# Side-chain swaps in a minibinder against a Nocardioides DICT domain

The starting design was a helical minibinder of 63 residues, modelled against a DICT sensory domain-containing protein from Nocardioides, possibly just one domain of it.

Target sequence: MPDATPFESLSRHAAVRRSRKADLLSVSRSIELSFMGEGAATVYVCLQHVDFLTATTVRTYDRMARFGTRVHVYGVGVRSRTDLRDLFTLHDVSPRSPLAYEWNVLILGSRVTTALAAREEAPLPGTRGGDADRRFAFLTTTDPHDVRFAAAALSADAFVA

Starting binder sequence: NETSDRDFIKLINRSAQLFQDGVDDPYARAERLVDEAAGDFTPAAVAELRRLVRVFDTKHRYQ

Co-folded model of the target and the binder:
């Protein structure tokens, strides 16, 4: 059986809610900012595609790395960012993988674990399909067993292209 | 439903903002926000919000 993605595994244990991209960005920021000062953590980020490795996103995770956090980034084409190889561990994802449709932030902190896991949904009929219309099913959890289990599939390179 | 999901997201972000704004005792204020809204959510959702407030408090401990 293929390994479950973080969204697939975590959605068995946490309430799934729906969100537009802008609101989910705010939740992601809130969680990320909470860990800026926590050293000796590991973060796994799935951001779908290298196009979403924006300067703001890079700055956020670079700050975590400066405090000793190990940062792993998953997405279609992320290894093309050769300028980031010394900051993060980059993992290409096949565009055919379910992980290519997921936006996950898994934080394995020394005291607290936290996850945001999300999967992009098909556009509603009649929508234009632009970035503002992107919809996600999402969840959050702080259960350390569930978060570690979801992260284990990523760390085992189950989805690496 | 989407209205309930939007309210949940707003409460997450309002709680986190208290820590980012450097208000006095942001943990107690965030807990109060959750207490005031608790009737609008299931007990499981309220518990999730309280766990997230404790996550936001992690940064406060290192300032």
């Amino acid at each position: 059986m293929p390994d479950a993605t973080p969204f697939e595994s975590l959605s068995r244990h946490a309430a799934v809610r729906r969100s537009r991209k802008a609101d989910l960005l705010s939740v992601s920021r809130s969680i990320e900012l909470s860990f800026m000062g926590e050293g000796a953590a590991t973060v796994y980020v799935c951001l779908q595609h290298v196009d979403f490795l924006t300067a703001t996103t890079v700055r956020t995770y670079d700050r975590m790395a400066r405090f000793g956090t190990r940062v792993h980034v998953y997405g279609v084409g992320v290894r093309s960012r050769t300028d980031l190889r010394d900051l993060f561990t980059l993992h290409d994802v096949s565009p055919r993988s379910p992980l290519a449709y997921e936006w996950n932030v898994l934080i394995l902190g020394s005291r607290v674990t936290t996850a945001l896991a999300a999967r992009e949904e098909a556009p509603l009929p009649g929508t234009r399909g632009g970035d503002a219309d992107r919809r996600f099913a999402f969840l959050t959890t702080t259960d350390p067993h569930d978060v570690r289990f979801a992260a284990a599939a990523l760390s085992a390179d189950a989805f690496v292209a | 439903n989407e209205t309930s999901d939007r309210d949940f997201i707003k409460l997450i972000n309002r709680s986190a903002q208290l820590f980012q704004d450097g208000v006095d005792d942001p943990y107690a204020r965030a807990e109060r926000l959750v207490d005031e809204a608790a009737g609008d959510f299931t007990p499981a959702a309220v518990a999730e919000l309280r766990r997230l407030v404790r996550v936001f408090d992690t940064k406060h401990r290192y300032q």

The binder sat with its first and third helices against the target. On helix 1, Asp5 and Phe8 lay against target Arg17, Ile9 met target Asp23, Val27 and Phe138, and later residues followed a target helix toward Leu33. Helix 3 reached from target Arg17 and Thr140 across to Ser34 and Val112.

All structures and outcomes here were computed, and no affinity was measured. Each new design was made from, and compared with, the best one so far, called the working design.

## p.Ile9Val/p.Glu48Phe

This pair of swaps ranked far worse than the start, and no reliable binding pose emerged. Binder Ile9 had packed against target Asp23, Val27 and Phe138, while binder Glu48 had formed a salt bridge with target Arg17 and a hydrogen bond to Thr140. Valine shortens the first side chain, and phenylalanine can make neither polar interaction of the second. Either swap, or both, could have been responsible.

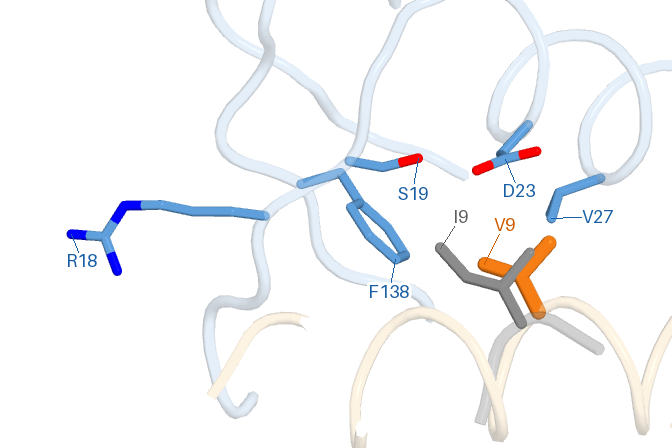
The p.Ile9Val swap near target Asp23, Val27 and Phe138, with the old side chain in gray, the new one in orange and target residues in blue. Here and below, any dashes link polar atoms that lie close in one sampled model; some don't hold up in repeat predictions, and the text doesn't count them.

## p.Gln20Trp

Predicted binding was weaker with p.Gln20Trp. Binder Gln20 had rested on target Leu33, and tryptophan did the same, so the contacts did not explain the decline. A rigid, bulky ring may suit this spot less well than a flexible chain with a polar tip.

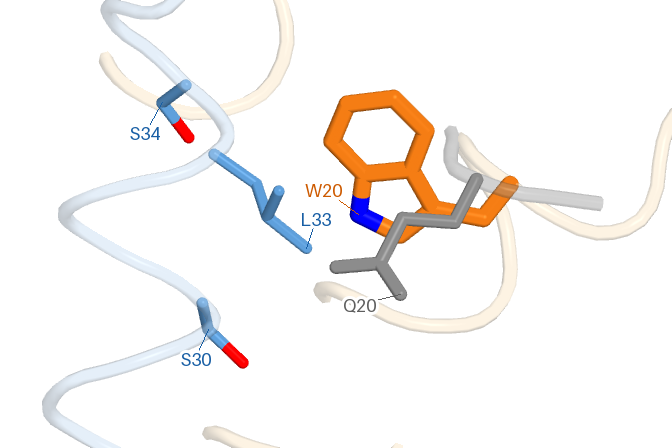
The p.Gln20Trp swap with target Ser30, Leu33 and Ser34.

## p.Ala45Met

The p.Ala45Met swap was computed to be highly unfavorable. Binder Ala45, in helix 3, had only grazed target Arg17, whereas methionine packed against it. Meanwhile, binder Glu48 lost its salt bridge to that arginine, and binder Asn13 traded its hydrogen bond with target Ser30 for one to the Val27 backbone. The longer side chain may have crowded an arginine already surrounded by binder residues.

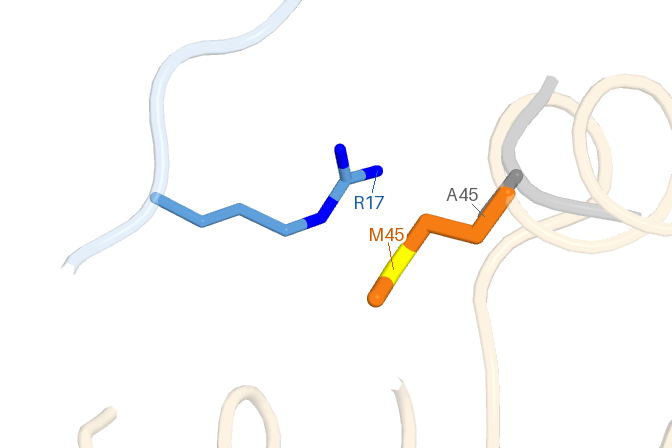
The p.Ala45Met swap beside target Arg17.

## p.Phe8Glu

With p.Phe8Glu, the design was far inferior by the score and could not be placed confidently on the target. Binder Phe8 had packed on target Arg17. Glutamate might seem a natural partner for arginine, but an aromatic ring offers a broad surface for both its aliphatic stem and its flat charged group. Losing that surface was a plausible cause.

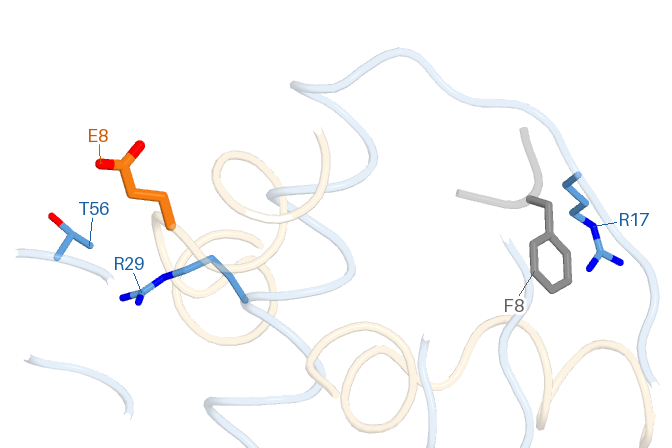
The p.Phe8Glu variant laid onto the earlier design's pose, with target Arg17, Arg29 and Thr56.

## p.Asp5Glu

Although it preserved the charge, p.Asp5Glu ranked far worse and left the pose uncertain. Binder Asp5 had lain against target Arg17 and hydrogen-bonded to the backbone of Arg18. A backbone partner has little freedom to move, so one extra methylene may have carried the carboxylate out of position.

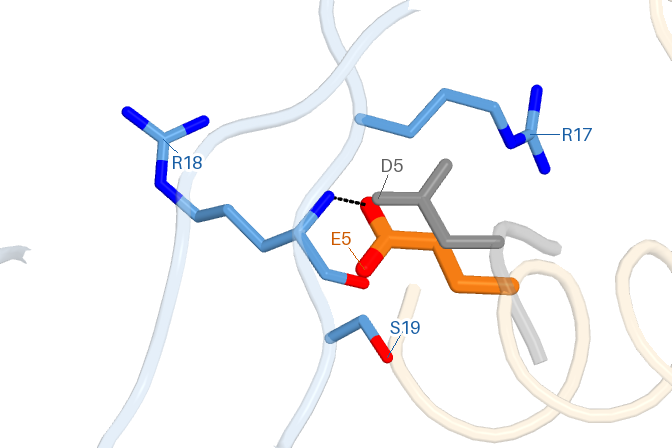
The p.Asp5Glu swap alongside target Arg17, Arg18 and Ser19.

## p.Ile9Ala

The p.Ile9Ala design was inferior by the score. Where binder Ile9 had packed on target Asp23, Val27 and Phe138, alanine only brushed those residues and Ser19. Binder Asn13 picked up contacts with target Val27, while binder Glu48 gave up its bonds to target Arg17 and Thr140 and settled against Thr141. A methyl group was probably too small to fill this partly hydrophobic site.

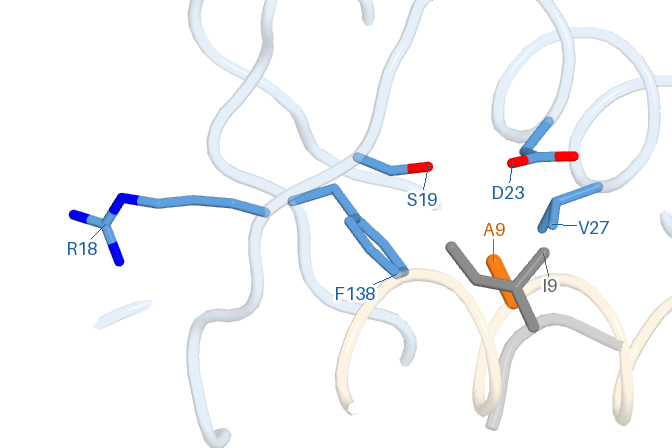
The p.Ile9Ala swap among target Ser19, Asp23, Val27 and Phe138.

## p.Phe56Leu

Predicted binding became much weaker with p.Phe56Leu. Binder Phe56, in helix 3, had packed on target Ser30, but leucine made only a glancing contact with Ser34. A new hydrogen bond from binder Lys59 to the target Ser34 backbone did not compensate. The ring's reach and flat face may have been needed to cover this stretch of small side chains.

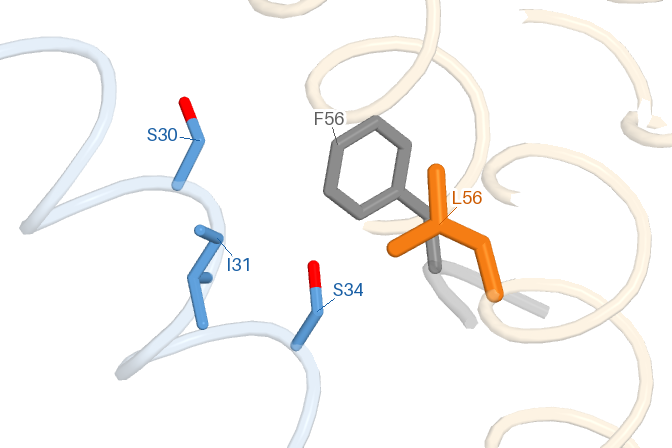
The p.Phe56Leu swap facing target Ser30, Ile31 and Ser34.

## p.Gln20Arg

The p.Gln20Arg swap was computed to be favorable, and this became the working design. Like glutamine, arginine packed on target Leu33, and elsewhere binder Leu52 gained contact with target Thr142. Its long stem can lie along a leucine while the charged tip stays in water, which tryptophan could not mimic. That remains an inference, since all these residues touched the same partner.

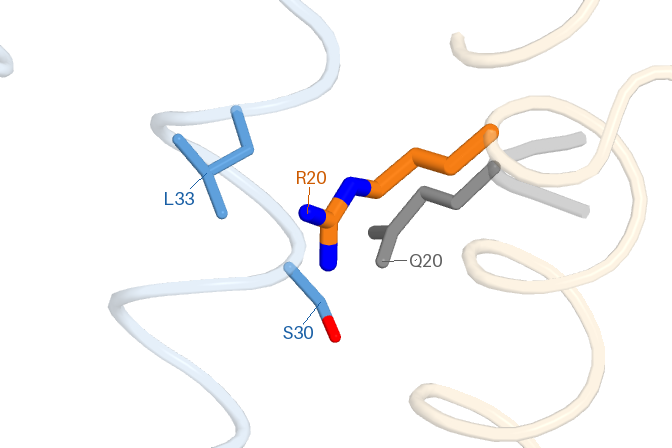
The p.Gln20Arg swap near target Ser30 and Leu33.

## p.Arg51Thr

With p.Arg51Thr, the ranking was essentially unchanged, and the swap was not kept. Threonine packed on target Thr142, which binder Arg51 had scarcely reached, but the pose shifted. Binder Ile9 moved from target Val27 toward Ser19, and binder Asp5 lost a salt bridge with target Arg17. Binder Asn13 switched its hydrogen bond from target Ser30 to the Val27 backbone, while binder Arg20 bonded to Ser30. The gains and losses apparently balanced.

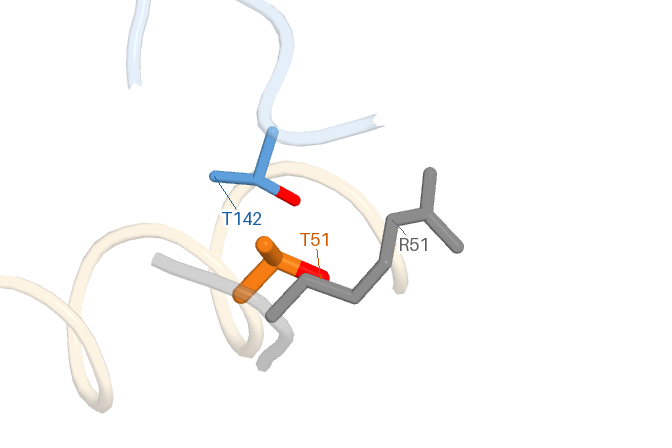
The p.Arg51Thr swap next to target Thr142.

## p.Glu2Asn

The p.Glu2Asn design ranked far worse. In the working design, binder Glu2 only lightly touched target Arg135, and asparagine had no persistent target contact. So small a loss hardly explained the result. Asparagine is shorter and less favorable within a helix, and it may have disturbed the beginning of helix 1.

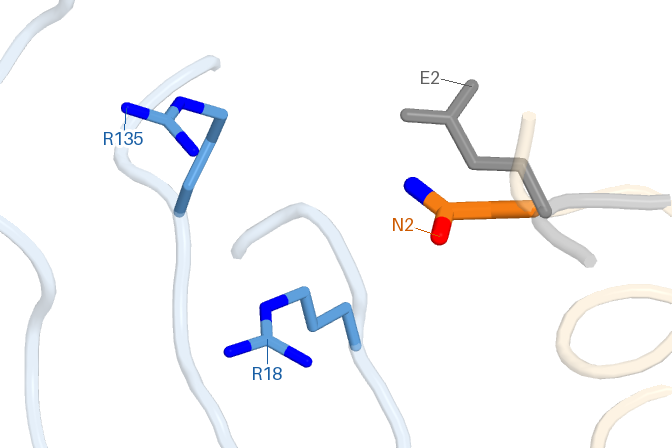
The p.Glu2Asn swap with target Arg18 and Arg135.

## p.Ala44Asp/p.Tyr62Gln

Together, these swaps were superior by the score, and both joined Arg20 in the working design. Binder position 44 had no lasting target contact as either alanine or aspartate, and binder Gln62 packed on target Arg111 as tyrosine had. Binder Val55 gained packing on target Phe35, and binder Lys59 on target Glu38. The binder's Asp5 salt bridge to target Arg17 and its Gln63 contact with target Met36 were lost. Helix 3 may have seated better, but neither swap could be credited alone.

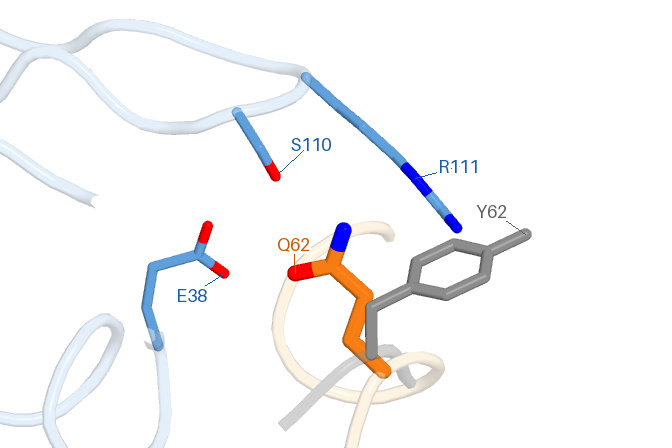
The p.Tyr62Gln swap near target Glu38, Ser110 and Arg111.

## p.Arg51Phe

The p.Arg51Phe swap was computed to be very unfavorable, with no dependable pose. Binder Arg51 had only skimmed target Thr142, so there was little direct contact to lose. Since threonine had been tolerated earlier, the missing charge was an unlikely explanation. A large hydrophobic ring may have fitted poorly where a flexible or small polar residue could sit.

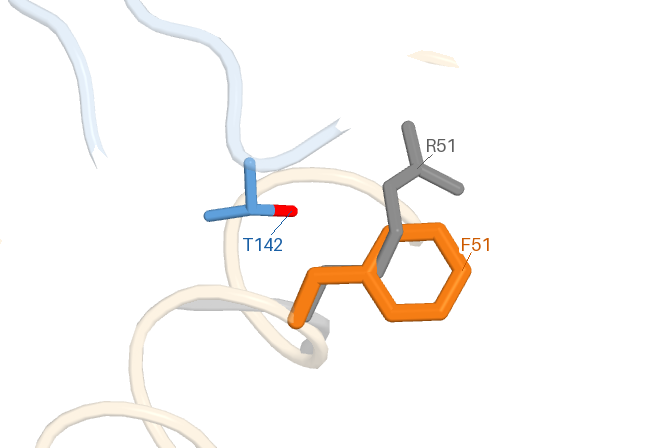
The p.Arg51Phe swap beside target Thr142.

## p.Arg6Tyr

Predicted binding weakened with p.Arg6Tyr. Binder Arg6 had only slight contact with target Asp23 in the working design, although they had formed a salt bridge at the start. Tyrosine packed on the aspartate, but a neutral ring probably complemented that acidic side chain less well than a positive charge did.

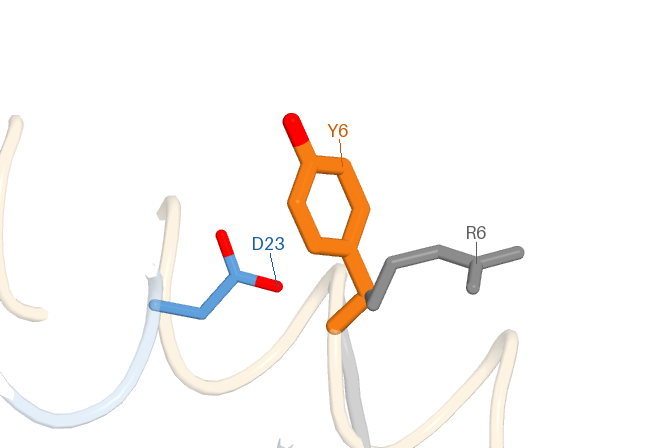
The p.Arg6Tyr swap opposite target Asp23.

## p.Ile9Pro

The p.Ile9Pro design was far inferior by the score, and its placement on the target was unresolved. The swap removed the binder isoleucine that packed on target Asp23, Val27 and Phe138. Proline also lacks the backbone NH needed for helical hydrogen bonding, so distortion of helix 1 could explain why it fared worse than alanine had.

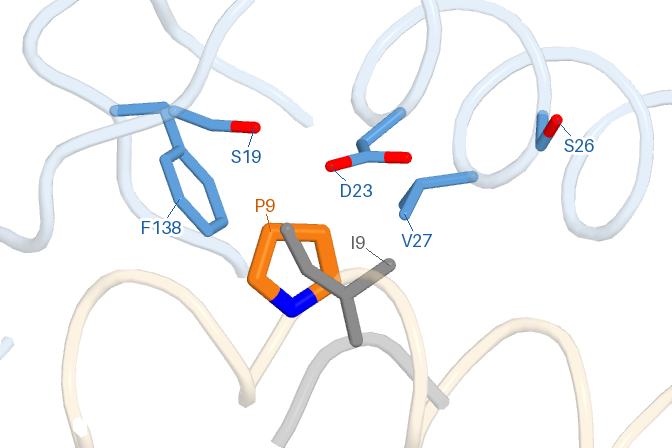
The p.Ile9Pro swap among target Asp23, Ser26, Val27 and Phe138.

## p.Lys59Gln

With p.Lys59Gln, predicted binding was stronger, and the swap entered the working design. Binder Lys59 had packed on target Ser34, Phe35, Glu38 and Val112 and formed a salt bridge with Glu38. Glutamine kept the packing on Ser34, Phe35 and Val112 and hydrogen-bonded to Glu38 instead. A neutral amide may be easier to shield from water beside these hydrophobic residues, while still satisfying the glutamate.

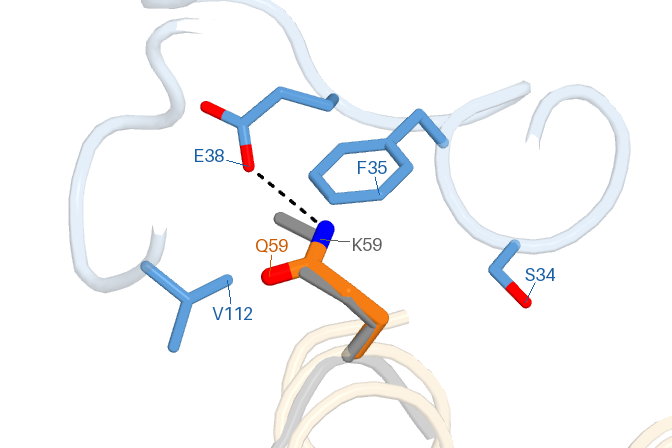
The p.Lys59Gln swap with target Ser34, Phe35, Glu38 and Val112.

## p.Asp5Tyr

The p.Asp5Tyr design ranked much worse and yielded no trustworthy pose. In the working design, binder Asp5 packed on target Arg17, again formed a salt bridge with it, and hydrogen-bonded to the Arg18 backbone. Tyrosine is neutral and much larger. Taken with the glutamate result, this suggested that the site depended on aspartate's short reach, and that charge alone was not enough.

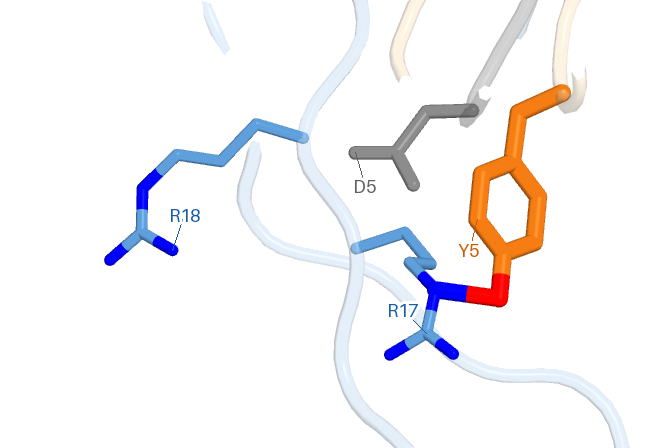
The p.Asp5Tyr swap against target Arg17 and Arg18.

## p.Glu2Gln

The p.Glu2Gln swap was computed to be roughly neutral and was not adopted. Binder Glu2 formed a salt bridge with target Arg135 in this working design, whereas glutamine made no consistent target contact. The bridge therefore seemed dispensable. The earlier asparagine result may have reflected length or helix preference, although it came from a different working design.

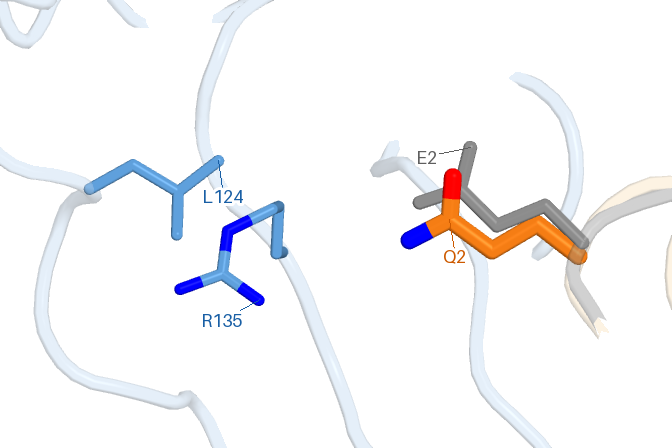
The p.Glu2Gln swap near target Leu124 and Arg135.

## The final design and what the target favored

The best design carried p.Gln20Arg/p.Ala44Asp/p.Lys59Gln/p.Tyr62Gln. It ranked far better than the start, and its interface was predicted with confidence.

Final binder sequence: NETSDRDFIKLINRSAQLFRDGVDDPYARAERLVDEAAGDFTPDAVAELRRLVRVFDTQHRQQ

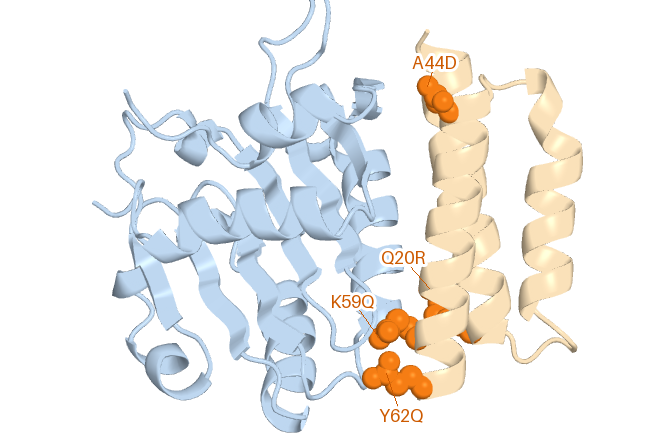
The whole final complex, with the target in pale blue, the binder in pale orange and side chains that differ from the start as orange spheres.

On binder helix 1, the predictions favored a short acidic Asp5 at target Arg17 and the Arg18 backbone, an aromatic Phe8 against Arg17, and a bulky aliphatic Ile9 at Val27 and Phe138. They also preferred arginine at binder position 6, opposite target Asp23, and at position 20, along target Leu33. Binder position 2 accepted glutamate or glutamine.

On binder helix 3, they favored a small Ala45 near target Arg17, an aromatic Phe56 over target Ser30 and Ser34, and a neutral, polar Gln59 between target Phe35, Val112 and Glu38. Binder Gln62 ended up hydrogen-bonded to target Glu38 and Ser110, though its benefit was never separated from that of binder Asp44. Binder Glu48 kept its hydrogen bond to target Thr140 but was never swapped alone.

The predictions argued against the aromatic replacements tried at binder positions 5, 6, 20 and 51, and against lengthening residues 5 or 45. They likewise disfavored removing the rings at 8 or 56, alanine or proline at 9, and asparagine at 2. Overall, size and shape seemed to matter more than simply adding a contact or keeping a salt bridge.